The binder covers a mixed surface on a bacterial heme-binding protein: helices and loops bearing nonpolar side chains, interspersed with polar groups and a few charges. It is an 88-residue minibinder that meets this surface with its third and fourth helices.

Target sequence: MMISLDLAKQLTSIAIKQAEQQEFNICVSVVDLAGLLVHFQRMDDAPLGAIDVAVKKARTAALFQTNSAELGTMAKPGGAIYTLEATNGGLISFGGGVMIRNEQGKVIGAIGVAGATLEADEAIAQFAVQQ

Starting binder sequence: SEEIVEAFAGLSSREEKRAFLRDLREEVREKAREVLEAYEGDDSEDARLRRKFARNAAEAVDEALSAPGTREGAAYVINLSNQLIALQ

Structure prediction before any mutation:
């Protein structure tokens, strides 16, 4: 089952509210299982470089069914899949990309958060999908 | 790889797609078995990810086979290709 627009909007709204509470300005993207964009929001003061990064973090998590933070241990210089980021038109193998699961635990898409710190991006994404 | 995704996309009928996926499933299951055995009991992060990719690949081909003519089936073929790249 693919993620719905309605759920994508809800998760994005949760991520934005979390970022506001922590005084961060982020971009948030949600993609489906194929890594195709479903919904995107940019806070007014988000760094413009965060637009592409948020999309790629989400795509990474969906396309590998593996959170982007997890891939970083192998996709780094000297790692077994170091060139992974050059695939699929460009991917991001560091934190902030998190799989979205339905009530049955099946992955239906992914969310990507960028514009805060690396740790905050990941934490906001995780918080959103757990609500 | 891109090779699997392109081959699948080039098939015109559900029957052809199903046959392609059945053959691919046997290869994927054998590869997944090899990986799970090779890294059995290894607690390193690298080994954990390799086992995860192997399980993801096996699941992806099964999911694709359950709905071969659908958008969801095509998404699982893309996912499978990426898992196999990660296992090289």
């Amino acid at each position: 089952m693919m993620i719905s627009l309605d759920l994508a909007k809800q998760l994005t709204s949760i991520a934005i509210k979390q970022a506001e509470q922590q005084e961060f300005n982020i971009c948030v993207s949600v993609v489906d299982l194929a890594g195709l964009l479903v919904h995107f929001q940019r806070m007014d003061d988000a760094p413009l470089g965060a637009i592409d990064v948020a999309v790629k973090k989400a795509r990474t998590a969906a396309l590998f069914q593996t959170n982007s933070a997890e891939l970083g241990t192998m996709a780094k210089p000297g790692g077994a899949i170091y060139t992974l980021e050059a695939t699929n038109g460009g991917l991001i193998s560091f934190g902030g990309g998190v799989m979205i699961r339905n009530e049955q635990g099946k992955v239906i898409g992914a969310i990507g958060v960028a514009g805060a710190t690396l740790e905050a991006d990941e934490a906001i994404a995780q918080f959103a999908v757990q609500q | 790889s891109e090779e699997i995704v392109e081959a699948f996309a080039g098939l015109s009928s559900r029957e052809e797609k199903r046959a392609f996926l059945r053959d691919l499933r046997e290869e994927v299951r054998e590869k997944a078995r090899e990986v799970l055995e090779a890294y059995e009991g290894d607690d390193s992060e690298d080994a954990r990810l390799r086992r995860k990719f192997a399980r993801n690949a096996a699941e992806a081909v099964d999911e694709a086979l359950s709905a071969p003519g659908t958008r969801e089936g095509a998404a699982y073929v893309i996912n499978l290709s990426n898992q196999l790249i990660a296992l090289q």

All structures and binding effects here are predicted by computation, and none is measured in a laboratory. Each mutant is built from and compared with the reference, the best design so far. Mutations always belong to the binder.

## Mutant 1: K52R and R71E

K52 on helix 3 rests against target T66 and forms a salt bridge with target E70, while R71 on helix 4 only grazes target M2. The double mutant ties with the reference in silico and is not kept. Arginine preserves the charge and both contacts of the lysine, and E71 has no lasting partner, which probably explains why little changes.

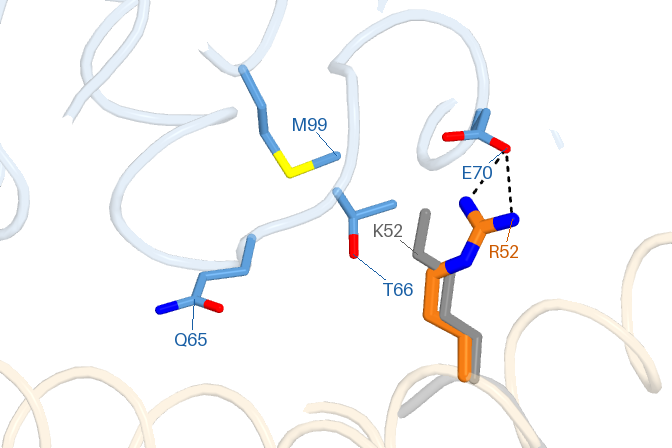
K52R beside target Q65, T66, E70 and M99, with the old side chain gray, the new one orange and target residues blue. Only one of the repeated predictions is pictured each time, with dashes for its possible hydrogen bonds; the text goes by what most predictions agree on, which may be fewer bonds.

## Mutant 2: K52Y

Tyrosine replaces the lysine that reaches target T66 and E70. This mutant underperforms the reference by a wide margin in silico. It has no reliable bound arrangement, so new contacts cannot be read. The starting interface may depend on the salt bridge, or may accommodate a rigid ring poorly.

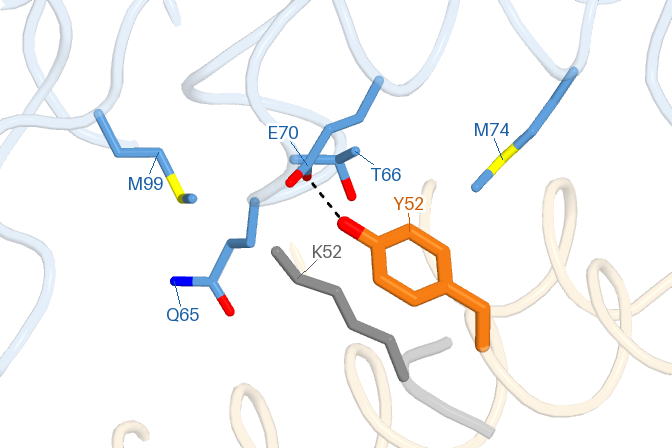
K52Y with target Q65, T66, E70, M74 and M99.

## Mutant 3: E45I

E45 on helix 3, which lies against target T73, becomes a branched, nonpolar isoleucine. Computed performance is essentially unchanged, and the reference stays. I45 still touches target T73, suggesting that this contact needs no charge.

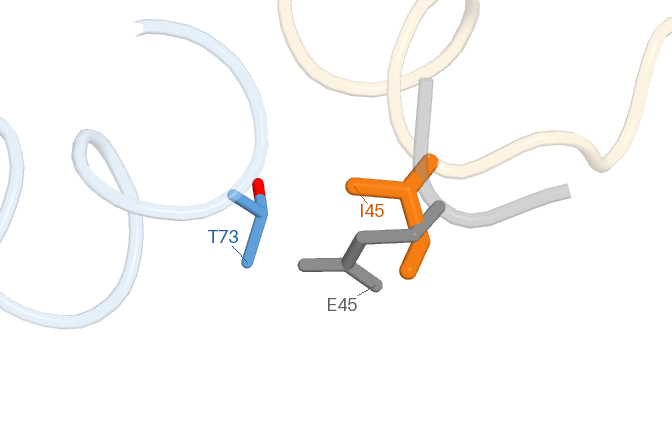
E45I next to target T73.

## Mutant 4: K52F

K52, the partner of target T66 and E70, changes to phenylalanine. In silico the mutant underperforms badly, with no dependable placement on the target. Both aromatic residues fare alike in this background, so the tyrosine hydroxyl is unlikely to explain mutant 2.

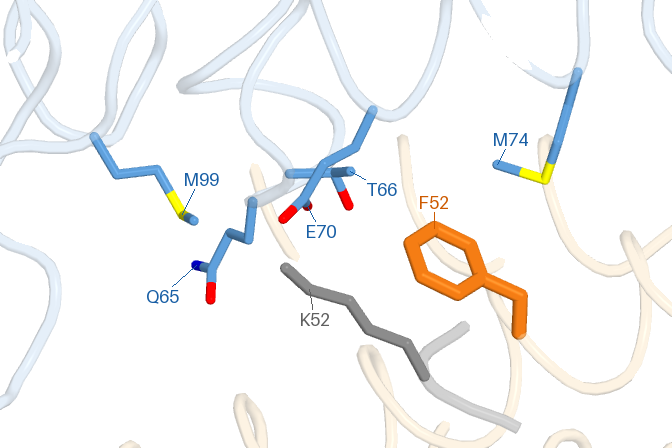
K52F with target Q65, T66, E70, M74 and M99.

## Mutant 5: E72Y

E72 on helix 4 touches M1 at the start of the target chain. With tyrosine here, the mutant matches the reference in silico and is set aside. The ring reaches target M1 and L33, and binder Y76 gains a hydrogen bond to target Q65. Binder F53 loses target M74, perhaps offsetting these gains.

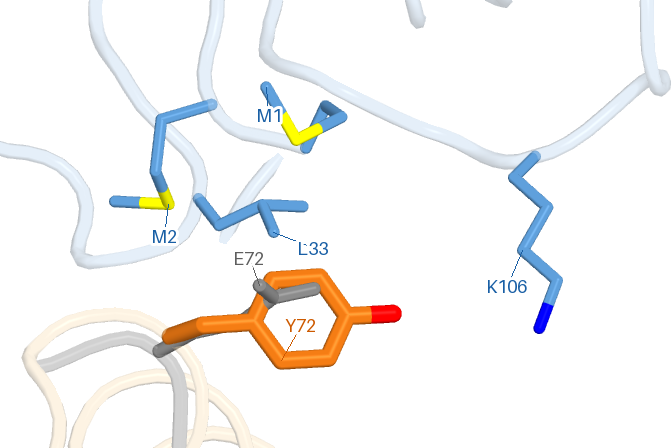
E72Y among target M1, M2, L33 and K106.

## Mutant 6: R50V and E63Q

On helix 3, R50 leans on target M74 and E63 forms a salt bridge with target K106. Removing both charges makes little computed difference, so the starting design remains the reference. Valine still meets target M74 and glutamine hydrogen-bonds to target K106, so each seems an adequate substitute.

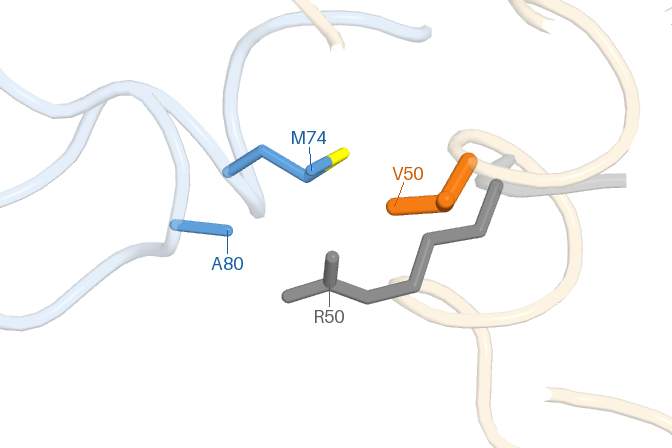
R50V near target M74 and A80.

## Mutant 7: A60F

A60 on helix 3 has no persistent contact with the target. The phenylalanine mutant outperforms the reference in silico, and A60F is carried forward. The ring lies against target Q65, apparently spanning a gap that a methyl group cannot. Binder N79 gains hydrogen bonds to target Q65 and the target L33 backbone, although binder N56 loses its bonds to the target backbone.

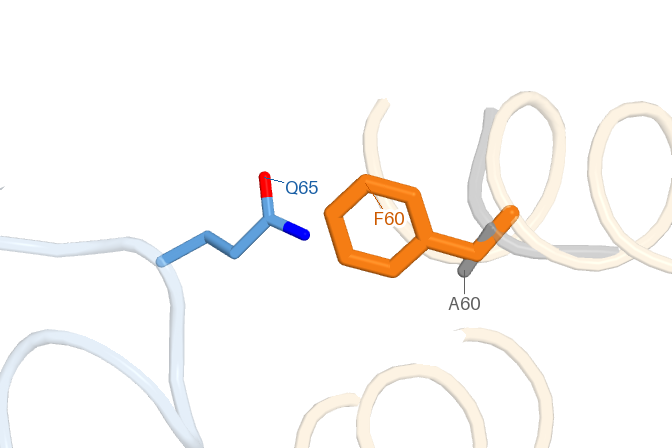
A60F beside target Q65.

## Mutant 8: E72D and N79Q

In the reference, E72 touches target M1 and hydrogen-bonds to its backbone. N79 on helix 4 bonds to target Q65 and the backbone of target L33, A62 and L63. Shortening the first side chain and lengthening the second gives a mutant that greatly underperforms in silico. No convincing complex emerges. Hydrogen bonds are sensitive to distance, so either mutation could be responsible.

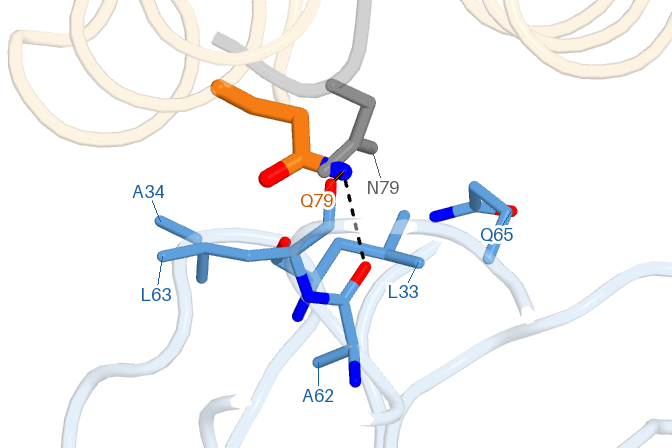
N79Q with target L33, A34, A62, L63 and Q65.

## Mutant 9: L49T

L49 on helix 3 sits against target E70 and M74. Threonine here underperforms heavily in silico, and the binder's position becomes uncertain. The smaller, more polar residue probably gives up nonpolar contact that this version of the interface needs.

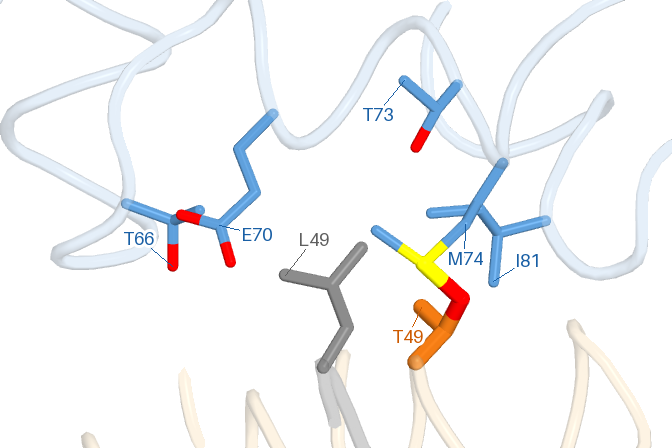
L49T with target T66, E70, T73, M74 and I81.

## Mutant 10: L49T and A86W

Threonine again replaces the leucine beside target E70 and M74, while A86 on helix 4, which touches target F64, becomes tryptophan. Together they outperform the reference in silico, and both are kept.

W86 spreads across target I81, L84 and T87, and T49 retains target M74. Binder D46 now meets target A80, while binder N79 loses its backbone hydrogen bonds. Since L49T alone is harmful, the gain points to tryptophan, whose broad ring likely buries this largely nonpolar patch.

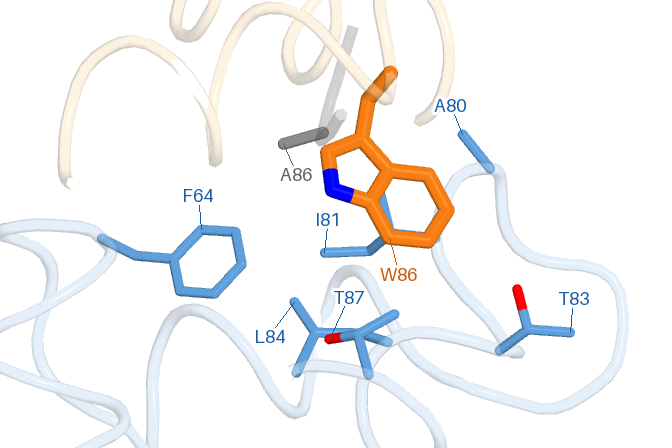
A86W with target F64, A80, I81, T83, L84 and T87.

## Mutant 11: N82A

N82 on helix 4 contacts target F64 and hydrogen-bonds to target N88. Trimmed to alanine, it leaves the design underperforming severely in silico, without a trustworthy binding geometry. A methyl group cannot make that bond and offers less surface, and either loss may matter.

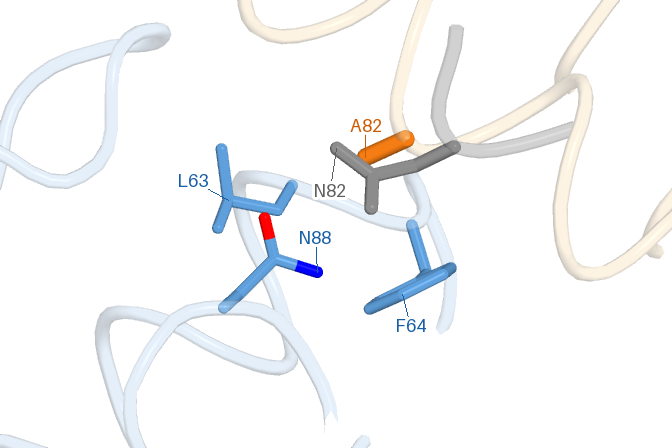
N82A near target L63, F64 and N88.

## Mutant 12: W86H

Histidine takes the place of the tryptophan covering target I81, L84 and T87. The result underperforms sharply in silico and cannot be placed reliably. Its smaller, more polar ring presumably covers too little of the patch.

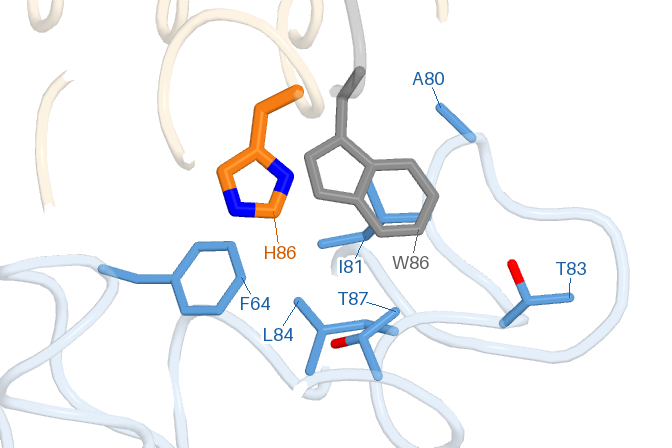
W86H overlaid on the reference pose, with target F64, A80, I81, T83, L84 and T87.

## Mutant 13: K52Y

K52, which contacts target T66 and M74 and pairs with target E70, becomes tyrosine. In silico this mutant outperforms the reference and replaces it. Y52 gives up the salt bridge but keeps the other contacts and hydrogen-bonds to target T66. Binder N79 also regains its bonds to the backbone of target L33, A62 and L63.

The same mutation is strongly unfavorable in mutant 2. Since then, A60F, L49T and A86W have entered, and they may seat the binder so that the ring fits and the charge is dispensable.

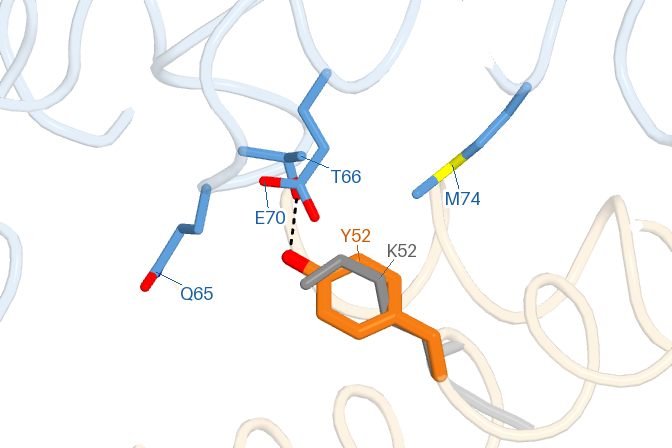
K52Y with target Q65, T66, E70 and M74.

## Mutant 14: N79Y

N79 hydrogen-bonds to target Q65 and the backbone of target L33, A62 and L63. With tyrosine in its place, the design underperforms by a large margin in silico and finds no well-defined fit. A compact amide can both donate and accept hydrogen bonds at close quarters, a geometry that a bulky phenol is unlikely to reproduce.

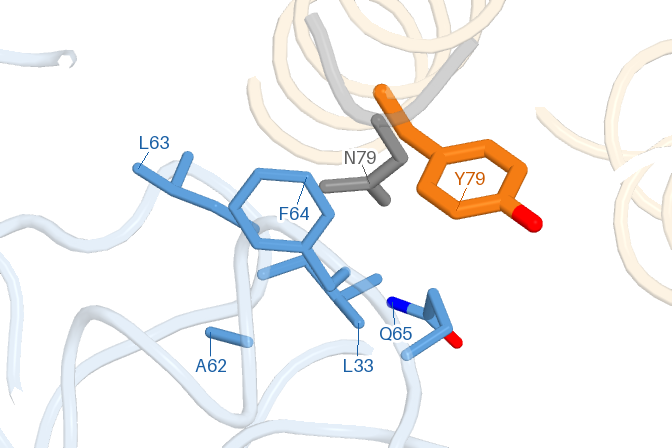
N79Y among target L33, A62, L63, F64 and Q65.

## Mutant 15: F60Q

F60, lying against target Q65, changes to glutamine. The mutant greatly underperforms in silico, leaving its contacts uncertain. Although two glutamines could hydrogen-bond, this site appears to prefer a flat, nonpolar face.

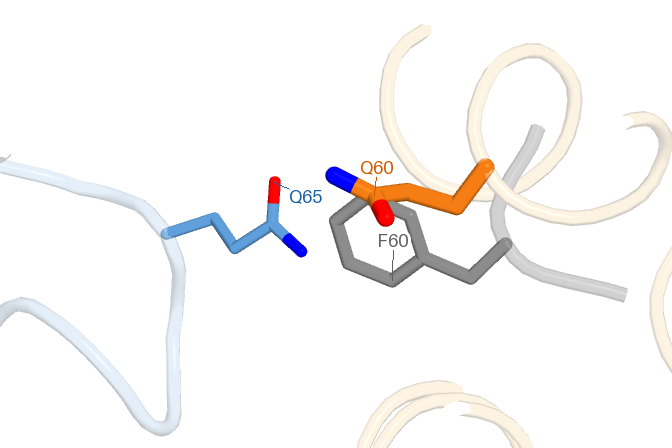
F60Q overlaid on the reference pose, beside target Q65.

## Mutant 16: A75M

A75 on helix 4 nestles against target L33 and A34. Methionine at this position underperforms badly in silico. It keeps both contacts and adds target M2 and D32, so the contacts alone do not explain the drop. Crowding where the helix approaches the target is one possibility.

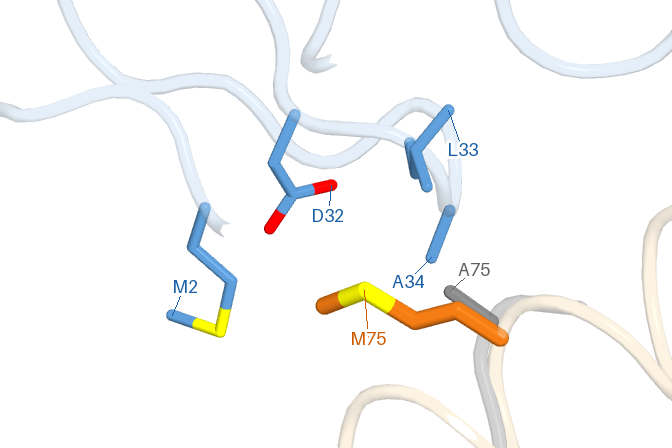
A75M with target M2, D32, L33 and A34.

## Mutant 17: T49L and F60A

T49 touches target M74 and A80, F60 touches target Q65, and both revert to their starting residues. In silico the pair underperforms severely, yielding no credible complex. Loss of the ring would be consistent with mutant 15, but the effect of leucine is not isolated in this background.

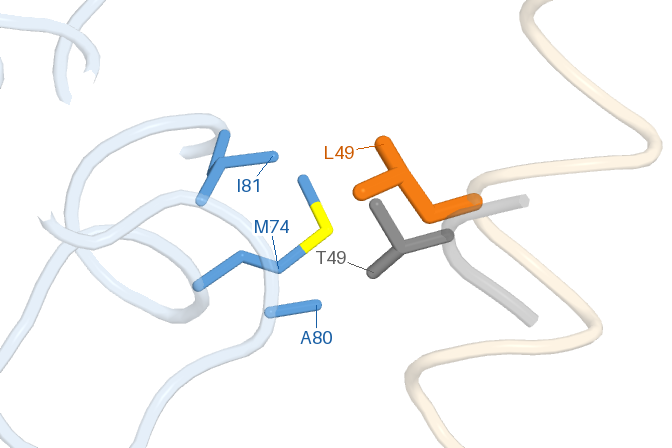
T49L near target M74, A80 and I81.

## Mutant 18: D46Y

D46 on helix 3 meets A80 in a target loop. The tyrosine mutant outperforms in silico and becomes the reference. Y46 covers target G79 as well as A80. These small residues leave the loop backbone accessible, which plausibly suits a flat ring better than a short, charged carboxylate.

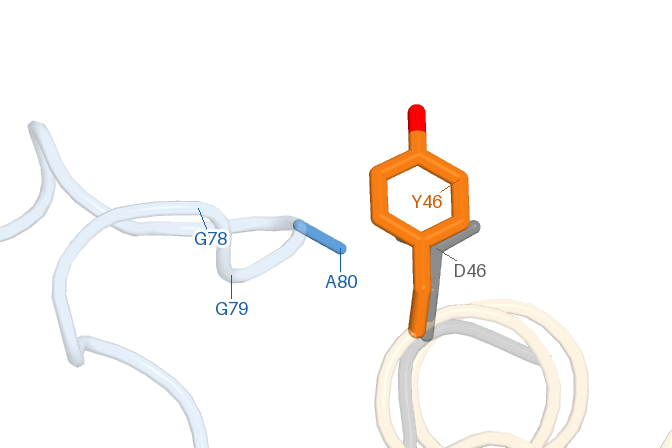
D46Y beside target G78, G79 and A80.

## Mutant 19: E72L

Leucine replaces E72, which lies against target M1 and M2. The mutant underperforms heavily in silico, with no dependable bound structure. Tyrosine is tolerated here in mutant 5, so a simple need for negative charge does not fit, and the cause remains unclear.

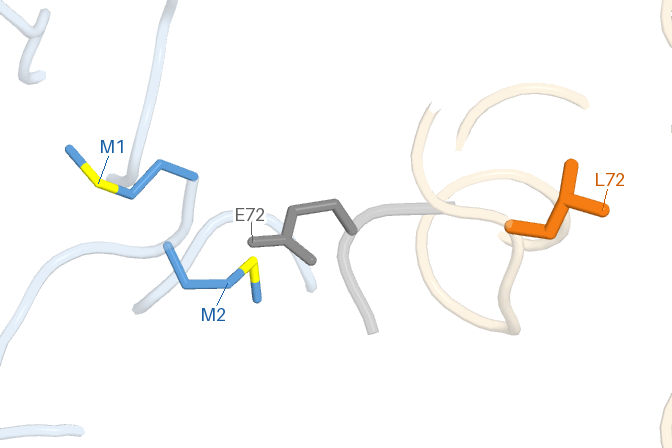
E72L overlaid on the reference pose, with target M1 and M2.

## The resulting design

Mutant 18 is the best overall. It carries D46Y, L49T, K52Y, A60F and A86W, far outperforms the starting design in silico, and has a confidently predicted interface.

Final binder sequence: SEEIVEAFAGLSSREEKRAFLRDLREEVREKAREVLEAYEGDDSEYARTRRYFARNAAEFVDEALSAPGTREGAAYVINLSNQLIWLQ

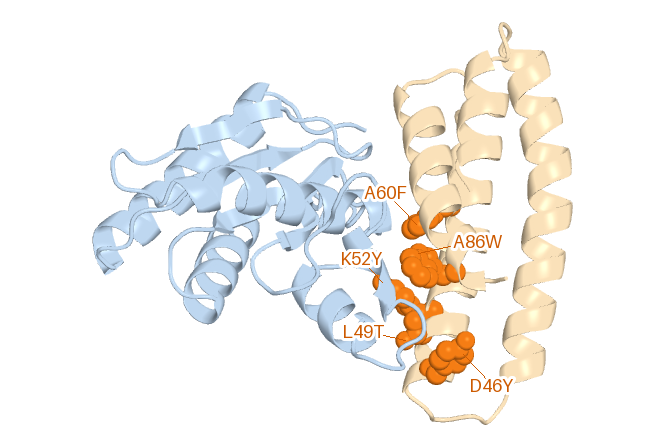
The final complex, with the target pale blue, the binder pale orange and side chains that differ from the start as orange spheres.

The predictions favor aromatic side chains at particular binder sites: W86 over target I81, L84 and T87, F60 against target Q65, and Y46 on target G79 and A80. The unmutated F53 adds contact with target F64 and I81. At binder position 52, a positive residue suits the starting interface, and tyrosine is favored only in the later one. Likewise, binder T49 is tolerated only alongside W86.

The predictions also favor compact residues along helix 4: alanine at 75 against target L33 and A34, asparagine at 79 for the target backbone and Q65, and asparagine at 82 for target N88. They argue against bulk at binder positions 75 and 79, alanine at 82, smaller polar replacements at 60 and 86, and leucine at 72.